The target, a DUF3291 domain-containing protein from Streptosporangiales: MPALPWLERQPIDPQRQYVAMASRLPLKSYRFIPGFMRDTMRIRRQLGQATGLVGYTLNAGLARKTFWTFSVWEDQASLDKFAASDPHRAIIGRLRPRISPTRFEFFPISGSDLPLAWAQITARVS

The starting binder, a nanobody numbered sequentially along its chain: QVKLEESGGGSVQTGGSLRLTCAASGRTSSLFNVGWFRQAPGKEREFVSGIWIPSGKTGYADSVKGRFTISRDNAKNTVDLQMNSLKPEDTAIYYCAADDLFIFGYEEEDFGYWGQGTQVTVSS

Computed backbone of the complex, before any changes:
């Protein structure tokens, strides 16, 4: 799957501040792509039930073996809870030997600035 | 890759204190989950304490609550474990562990990088 559209999970208040996280996840080998795509589907099901998720999007750069994520949350506590929850926790832990150094950025974002373009997202984790 | 280096181990008498320090080098990526584990002879390695950097949340094994304090030193970019009221049962090799993935937990699998360990010995 190339880039998903912005997937809004709850109404956005344009005047509210939210917590955004962007990430870049480079895989070490093309052979890991099919498994990573299957794991991504499991994580998407989890995101569909996550408390405090405002919206998200994903980008699969298959030629570069690199995946980007962008998610927006009501607060840091909601995002921390997701980091502690399976299957995301277990899946990402198992990926550790299969990924090159990653980049993550956390930042506040106004509802009026959503959704971000992919160029803005990738620039933050370049 | 990330390299973790522990310091501050040594020998003390029961009731004494030690401060362990974990320093990370090798990459400029942020570490999110940083913790301490210990392994006594003949036992499995067990969780001691951890800090989740994004929120500063700390956790402790029940056996060390109230005696050990984990903290981050932003100026030195280190994570410290202050160990007070030490007991012979605290004798072990102490390992720093850290992770640069956005996952949180206190299990060994939640940490991707491990130090070499530092010996702590508490005599009667």
């Amino acid at each position: 799957m190339p880039a998903l559209p912005w997937l809004e999970r709850q109404p956005i208040d344009p005047q509210r501040q939210y917590v955004a996280m962007a990430s870049r996840l480079p895989l070490k080998s093309y052979r890991f792509i099919p498994g990573f795509m299957r794991d991504t589907m499991r994580i998407r099901r989890q995101l569909g039930q996550a408390t405090g998720l405002v919206g998200y999007t994903l980008n699969a750069g298959l030629a570069r073996k690199t995946f980007w994520t962008f998610s927006v949350w009501e607060d840091q506590a909601s995002l921390d809870k997701f980091a502690a929850s399976d299957p995301h926790r277990a899946i990402i832990g198992r990926l550790r030997p299969r990924i090159s150094p990653t980049r993550f950025e956390f930042f506040p974002i106004s509802g009026s600035d959503l959704p971000l373009a992919w160029a803005q997202i990738t620039a933050r984790v370049s | 890759q990330v390299k973790l280096e522990e310091s501050g181990g040594g020998s003390v008498q029961t009731g004494g204190s030690l401060r362990l320090t974990c320093a990370a080098s090798g990459r400029t990526s942020s570490l999110f989950n940083v913790g301490w584990f210990r392994q006594a002879p003949g036992k499995e390695r067990e969780f001691v304490s951890g800090i989740w950097i994004p929120s500063g949340k700390t956790g402790y094994a029940d056996s060390v609550k109230g005696r050990f304090t984990i903290s981050r030193d932003n100026a030195k970019n280190t994570v410290d474990l202050q160990m007070n009221s030490l007991k012979p049962e605290d004798t072990a090799i102490y390992y720093c562990a850290a992770d640069d993935l956005f996952i949180f937990g206190y299990e060994e699998e939640d940490f991707g990088y491990w130090g070499q360990g530092t010996q702590v010995t508490v005599s009667s």

The site combined a helical surface, carrying target D80, A83, R89, I92 and R96, with the strand residues M21, F104 and F106. The binder's CDR3 laid a hydrophobic stretch, L101 to F104, across it, flanked by salt bridges from D99 and D110. CDR2 hydrogen-bonded to target D80, and CDR1 met the strand phenylalanines.

All structures and changes in binding described here came from computation, not experiment. Each variant was compared with its parent, the best design up to that point.

## Variant 1: G105->S

The CDR3 replacement G105->S was predicted to be advantageous. Like the glycine, the serine only grazed target R89, so its own contacts did not explain the gain. Elsewhere, binder F104 gained contact with target D80 and lost a backbone hydrogen bond to R89. Binder D110 took over from E109 in making a backbone hydrogen bond to target R96, and binder L101 lost touch with target I99. Serine is less flexible than glycine and may have favored a different loop shape. This variant became the parent.

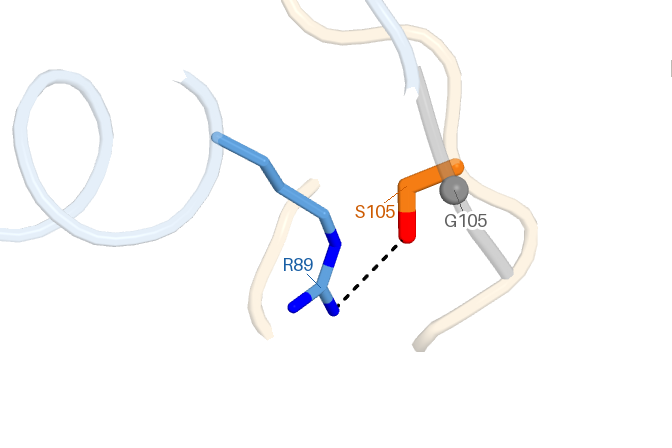
G105->S beside target R89, with the old side chain in gray, the new one in orange and target residues in blue. Throughout, dashed lines are the polar contacts of just the one model drawn; the text follows the consensus of the predictions, so the two can differ.

## Variant 2: D110->Q

D110->Q, also in CDR3, was expected to hurt badly. The aspartate had formed a salt bridge with target R89 and a backbone hydrogen bond to R96, whereas the variant could not be placed reliably on the target. Glutamine can still hydrogen-bond but is neutral and longer, which suggests that the charge or its placement mattered.

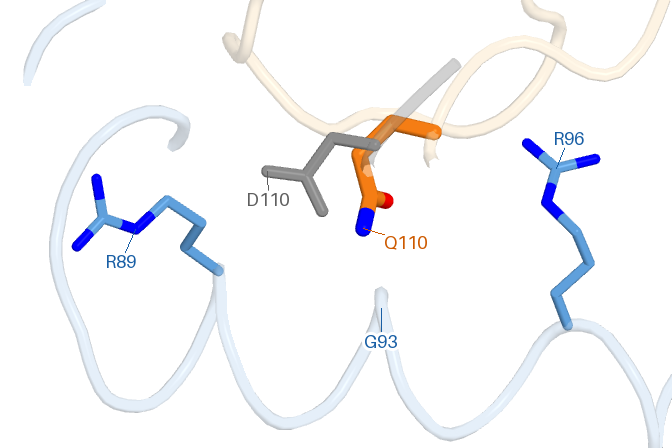
D110->Q with target R89, G93 and R96.

## Variant 3: S105->Y

S105->Y was predicted to be severely damaging. The serine had made only marginal contact with target R89, yet tyrosine left no credible model of the complex. Since both glycine and serine were accommodated, this part of CDR3 probably had room only for a small residue.

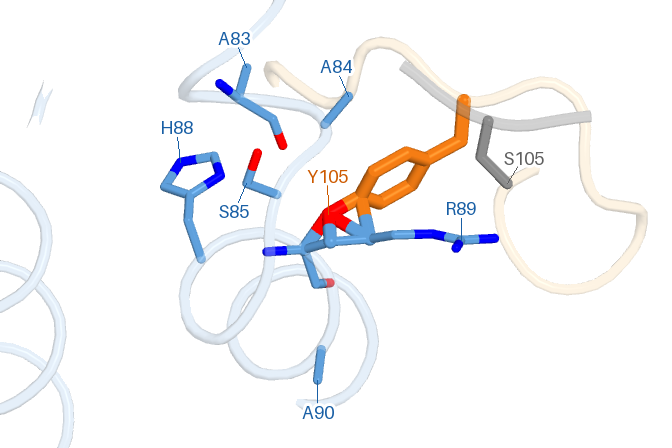
S105->Y near target A83, A84, H88 and R89.

## Variant 4: L101->K

The prediction for L101->K in CDR3 was strongly damaging. Leucine had rested against target I92 and R96, and with lysine the binding mode became uncertain. A positive charge would plausibly be unwelcome between a hydrophobic isoleucine and an arginine of like charge.

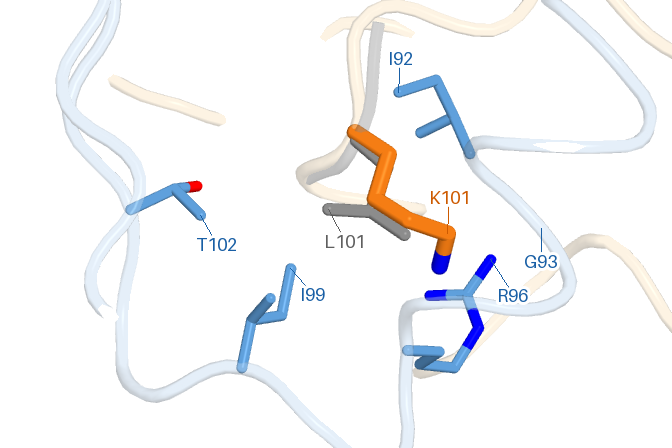
L101->K laid onto the parent's pose, among target I92, G93, R96, I99 and T102.

## Variant 5: I103->T

I103->T was expected to hurt greatly. This CDR3 isoleucine had lain against target R89 and I92, and no dependable arrangement emerged with threonine. Arginine offers a nonpolar stem as well as a charged tip, and the smaller, more polar threonine may have covered that stem and I92 poorly.

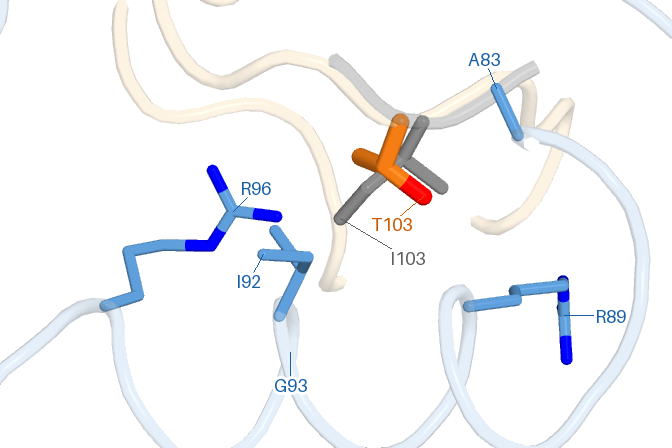
I103->T with target A83, R89, I92, G93 and R96.

## Variant 6: G112->S

G112->S, near the end of CDR3, was predicted to be tolerated, with little change either way. Glycine had scarcely reached target R96, while serine leaned on it and formed a hydrogen bond. An added bond need not improve binding, perhaps because it merely replaces one to water. The parent was retained.

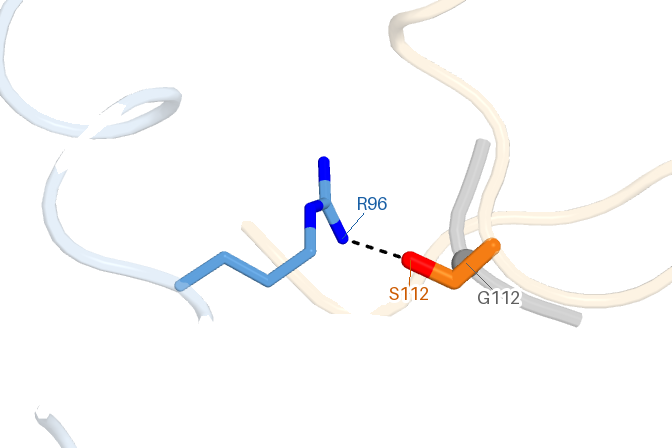
G112->S beside target R96.

## Variant 7: F32->W

In CDR1, F32->W was predicted to be highly advantageous. Tryptophan kept the phenylalanine's contacts with target F104 and F106 and added a hydrogen bond to the backbone of target F104. New contacts also appeared between binder P54 and target F106, binder L101 and target F104, and binder F102 and target F82.

Tryptophan pairs a broad aromatic face with an NH donor that phenylalanine lacks. That combination likely suited a strand offering both rings and a backbone partner, although the effects of size and hydrogen bonding could not be separated. This variant, carrying W32 and S105, became the parent.

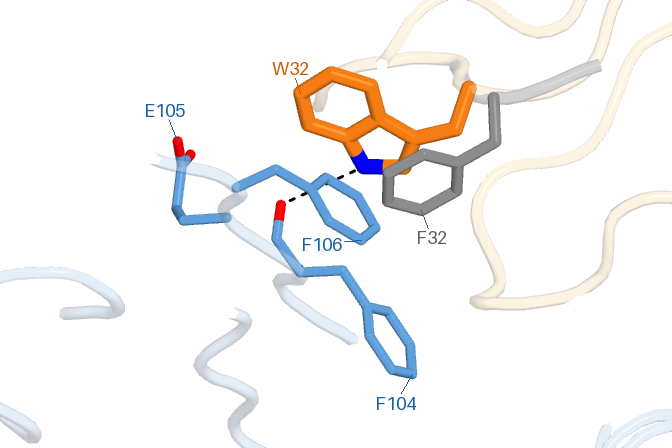
F32->W against target F104, E105 and F106.

## Variant 8: S55->L

The CDR2 replacement S55->L was expected to hurt severely. Serine had touched target Q76 and hydrogen-bonded to D80, but the leucine variant had no well-defined position on the target. Leucine cannot make that side-chain bond and probably crowded a charged, polar spot with nonpolar bulk.

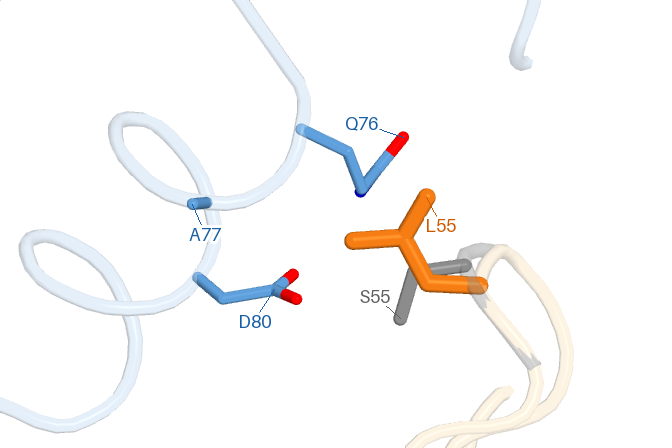
S55->L near target Q76, A77 and D80.

## Variant 9: D99->W

D99->W, early in CDR3, was predicted to be very damaging. The parent's aspartate had formed a salt bridge with target R96, and the variant yielded no trustworthy complex. Lost charge, added bulk or both could have been responsible.

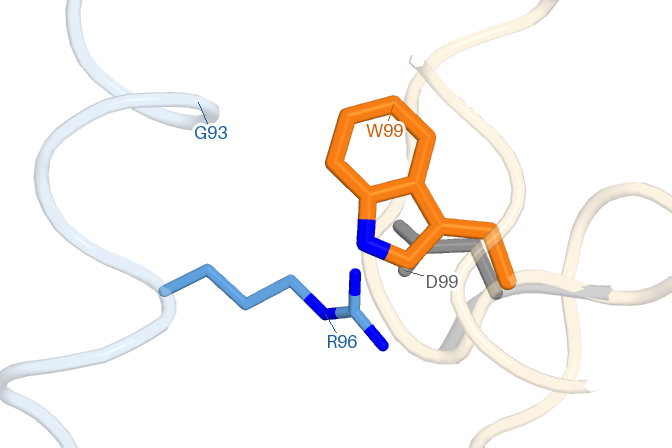
D99->W with target G93 and R96.

## Variant 10: F102->H

F102->H was expected to hurt substantially. This CDR3 phenylalanine had occupied a largely hydrophobic pocket between helices and strands, lined by target M21, L79, F82, A83, H88, F104 and F106. With histidine, the binder's placement was unresolved. Its ring is aromatic but smaller and more polar, and was presumably costlier to bury.

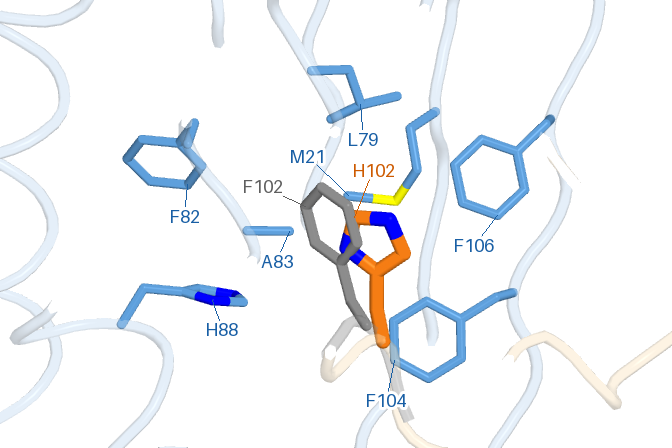
F102->H among target M21, L79, F82, A83, H88, F104 and F106.

## Variant 11: D99->N

D99->N was predicted to be heavily damaging. Asparagine has nearly the shape of aspartate but cannot keep the salt bridge to target R96, and no convincing bound structure was found. Taken with the tryptophan result, this pointed to the negative charge as the important feature. A replacement of similar size is often the more informative one because it changes fewer properties at once.

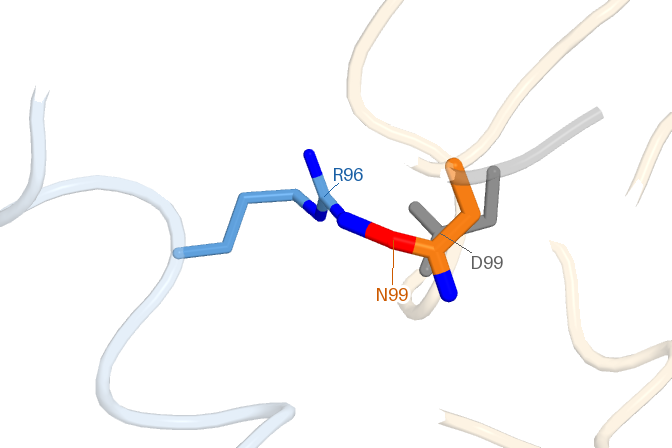
D99->N beside target R96.

## Variant 12: E107->Y

E107->Y in CDR3 was expected to hurt. Glutamate and tyrosine each only brushed target R89, so the contacts did not account for the decline. One possibility is that glutamate contributed a longer-range attraction to the site's arginines.

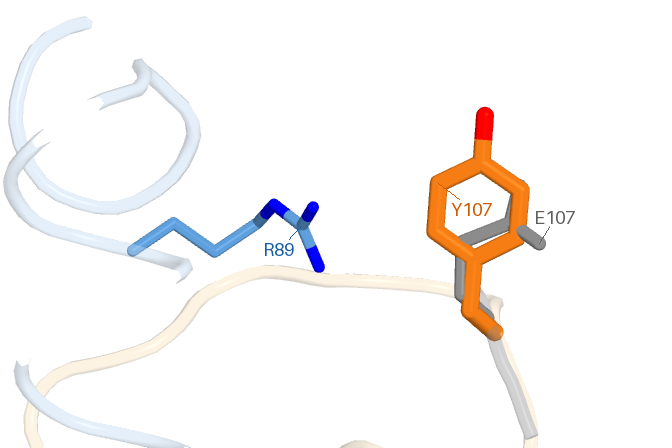
E107->Y near target R89.

## Variant 13: I103->D

For I103->D, the predicted effect was severely damaging. Isoleucine had nestled against target R89 and I92, while the aspartate variant could not be positioned with any certainty. An acid might seem a natural partner for R89, but both aspartate and threonine fared poorly here, suggesting that this position needed nonpolar surface.

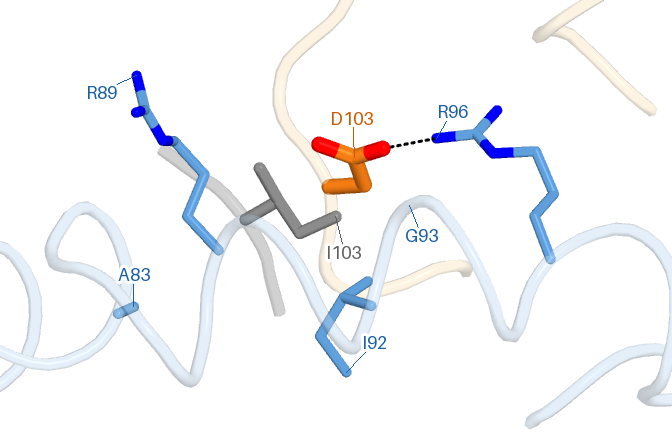
I103->D with target A83, R89, I92, G93 and R96.

## Variant 14: L101->T

L101->T was expected to hurt a great deal. In this parent, leucine reached from target I92 and R96 across to target T102 and F104. The variant gave no reliable model, and threonine was probably too short and polar to span that surface. Charge repulsion alone could therefore not explain both the lysine and threonine results, whereas loss of the leucine's hydrophobic fit could.

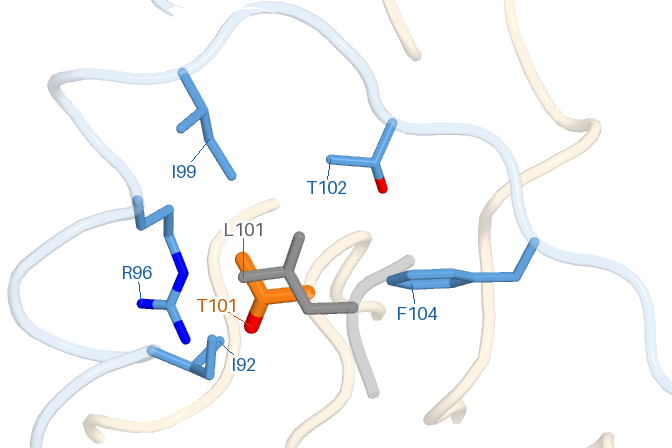
L101->T among target I92, R96, I99, T102 and F104.

## Variant 15: F102->V

F102->V was predicted to be strongly damaging. The phenylalanine had filled the pocket around target M21, L79 and F82, and with valine the bound geometry was left in doubt. Valine is hydrophobic but much smaller. Alongside the histidine result, this implied that the pocket called for both size and nonpolar character.

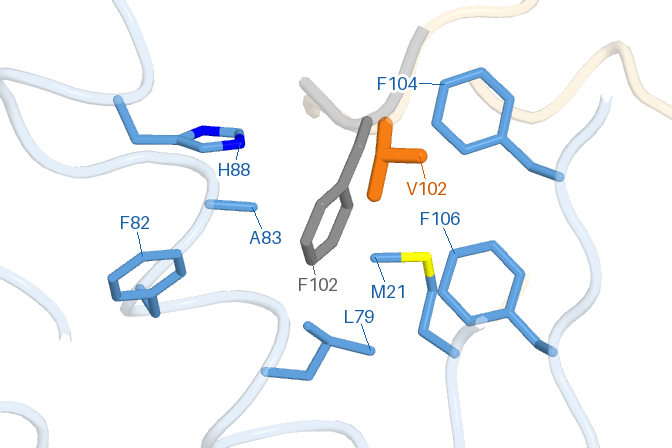
F102->V among target M21, L79, F82, A83, H88, F104 and F106.

## Variant 16: P54->Y

In CDR2, P54->Y was expected to hurt badly. Proline had sat against target F106, and tyrosine produced no clear binding mode. Although an aromatic partner was available, the large ring may not have fitted, or the loop may have depended on proline's restricted backbone.

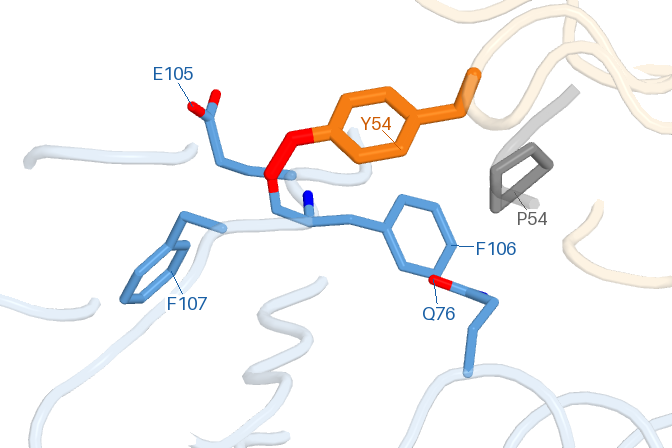
P54->Y near target Q76, E105, F106 and F107.

## Variant 17: S30->G

The CDR1 replacement S30->G was predicted to be tolerated, leaving binding about the same. Serine had only skimmed target E105, and glycine made no consistent contact, as might be expected at a peripheral position. The replacement was not carried forward.

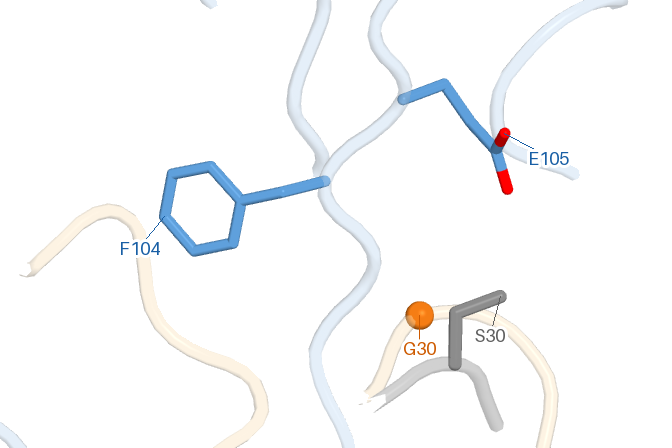
S30->G near target F104 and E105.

## The resulting design

The best design overall carried F32->W/G105->S: QVKLEESGGGSVQTGGSLRLTCAASGRTSSLWNVGWFRQAPGKEREFVSGIWIPSGKTGYADSVKGRFTISRDNAKNTVDLQMNSLKPEDTAIYYCAADDLFIFSYEEEDFGYWGQGTQVTVSS

It was predicted to bind far better than the starting nanobody, though its modelled interface was only moderately certain.

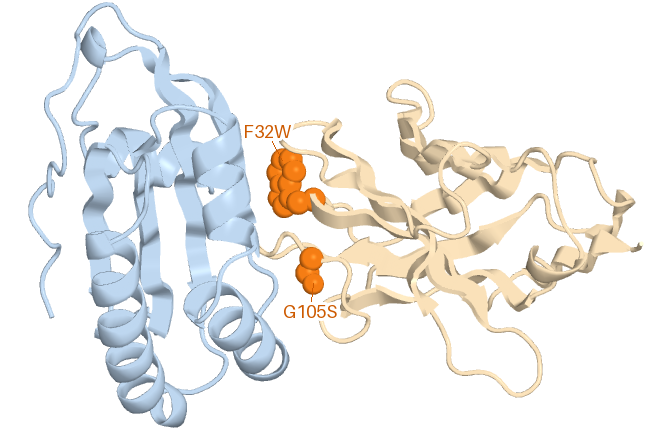
The final complex, with the target in pale blue, the binder in pale orange and the side chains from F32->W/G105->S as orange spheres.

## What this target wants

The predictions favored a hydrophobic CDR3 core, with a large nonpolar ring at binder position 102 to fill the pocket, and aliphatic L101 and I103 to cover target I92 and the nearby arginines. Around that core, they favored acids at binder positions 99 and 110, paired with target R96 and R89 respectively. Binder W32 suited the aromatic strand and its backbone, P54 sat against target F106, and the small, polar S55 suited target D80. Binder W52 and F104 also made contacts but were never varied.

The predictions argued against shrinking the core or making it polar, removing the acids at binder positions 99, 107 and 110, and adding bulk at 54, 55 or 105, the last of which did best with serine. Exchanges between glycine and serine at binder positions 30 and 112 made little predicted difference.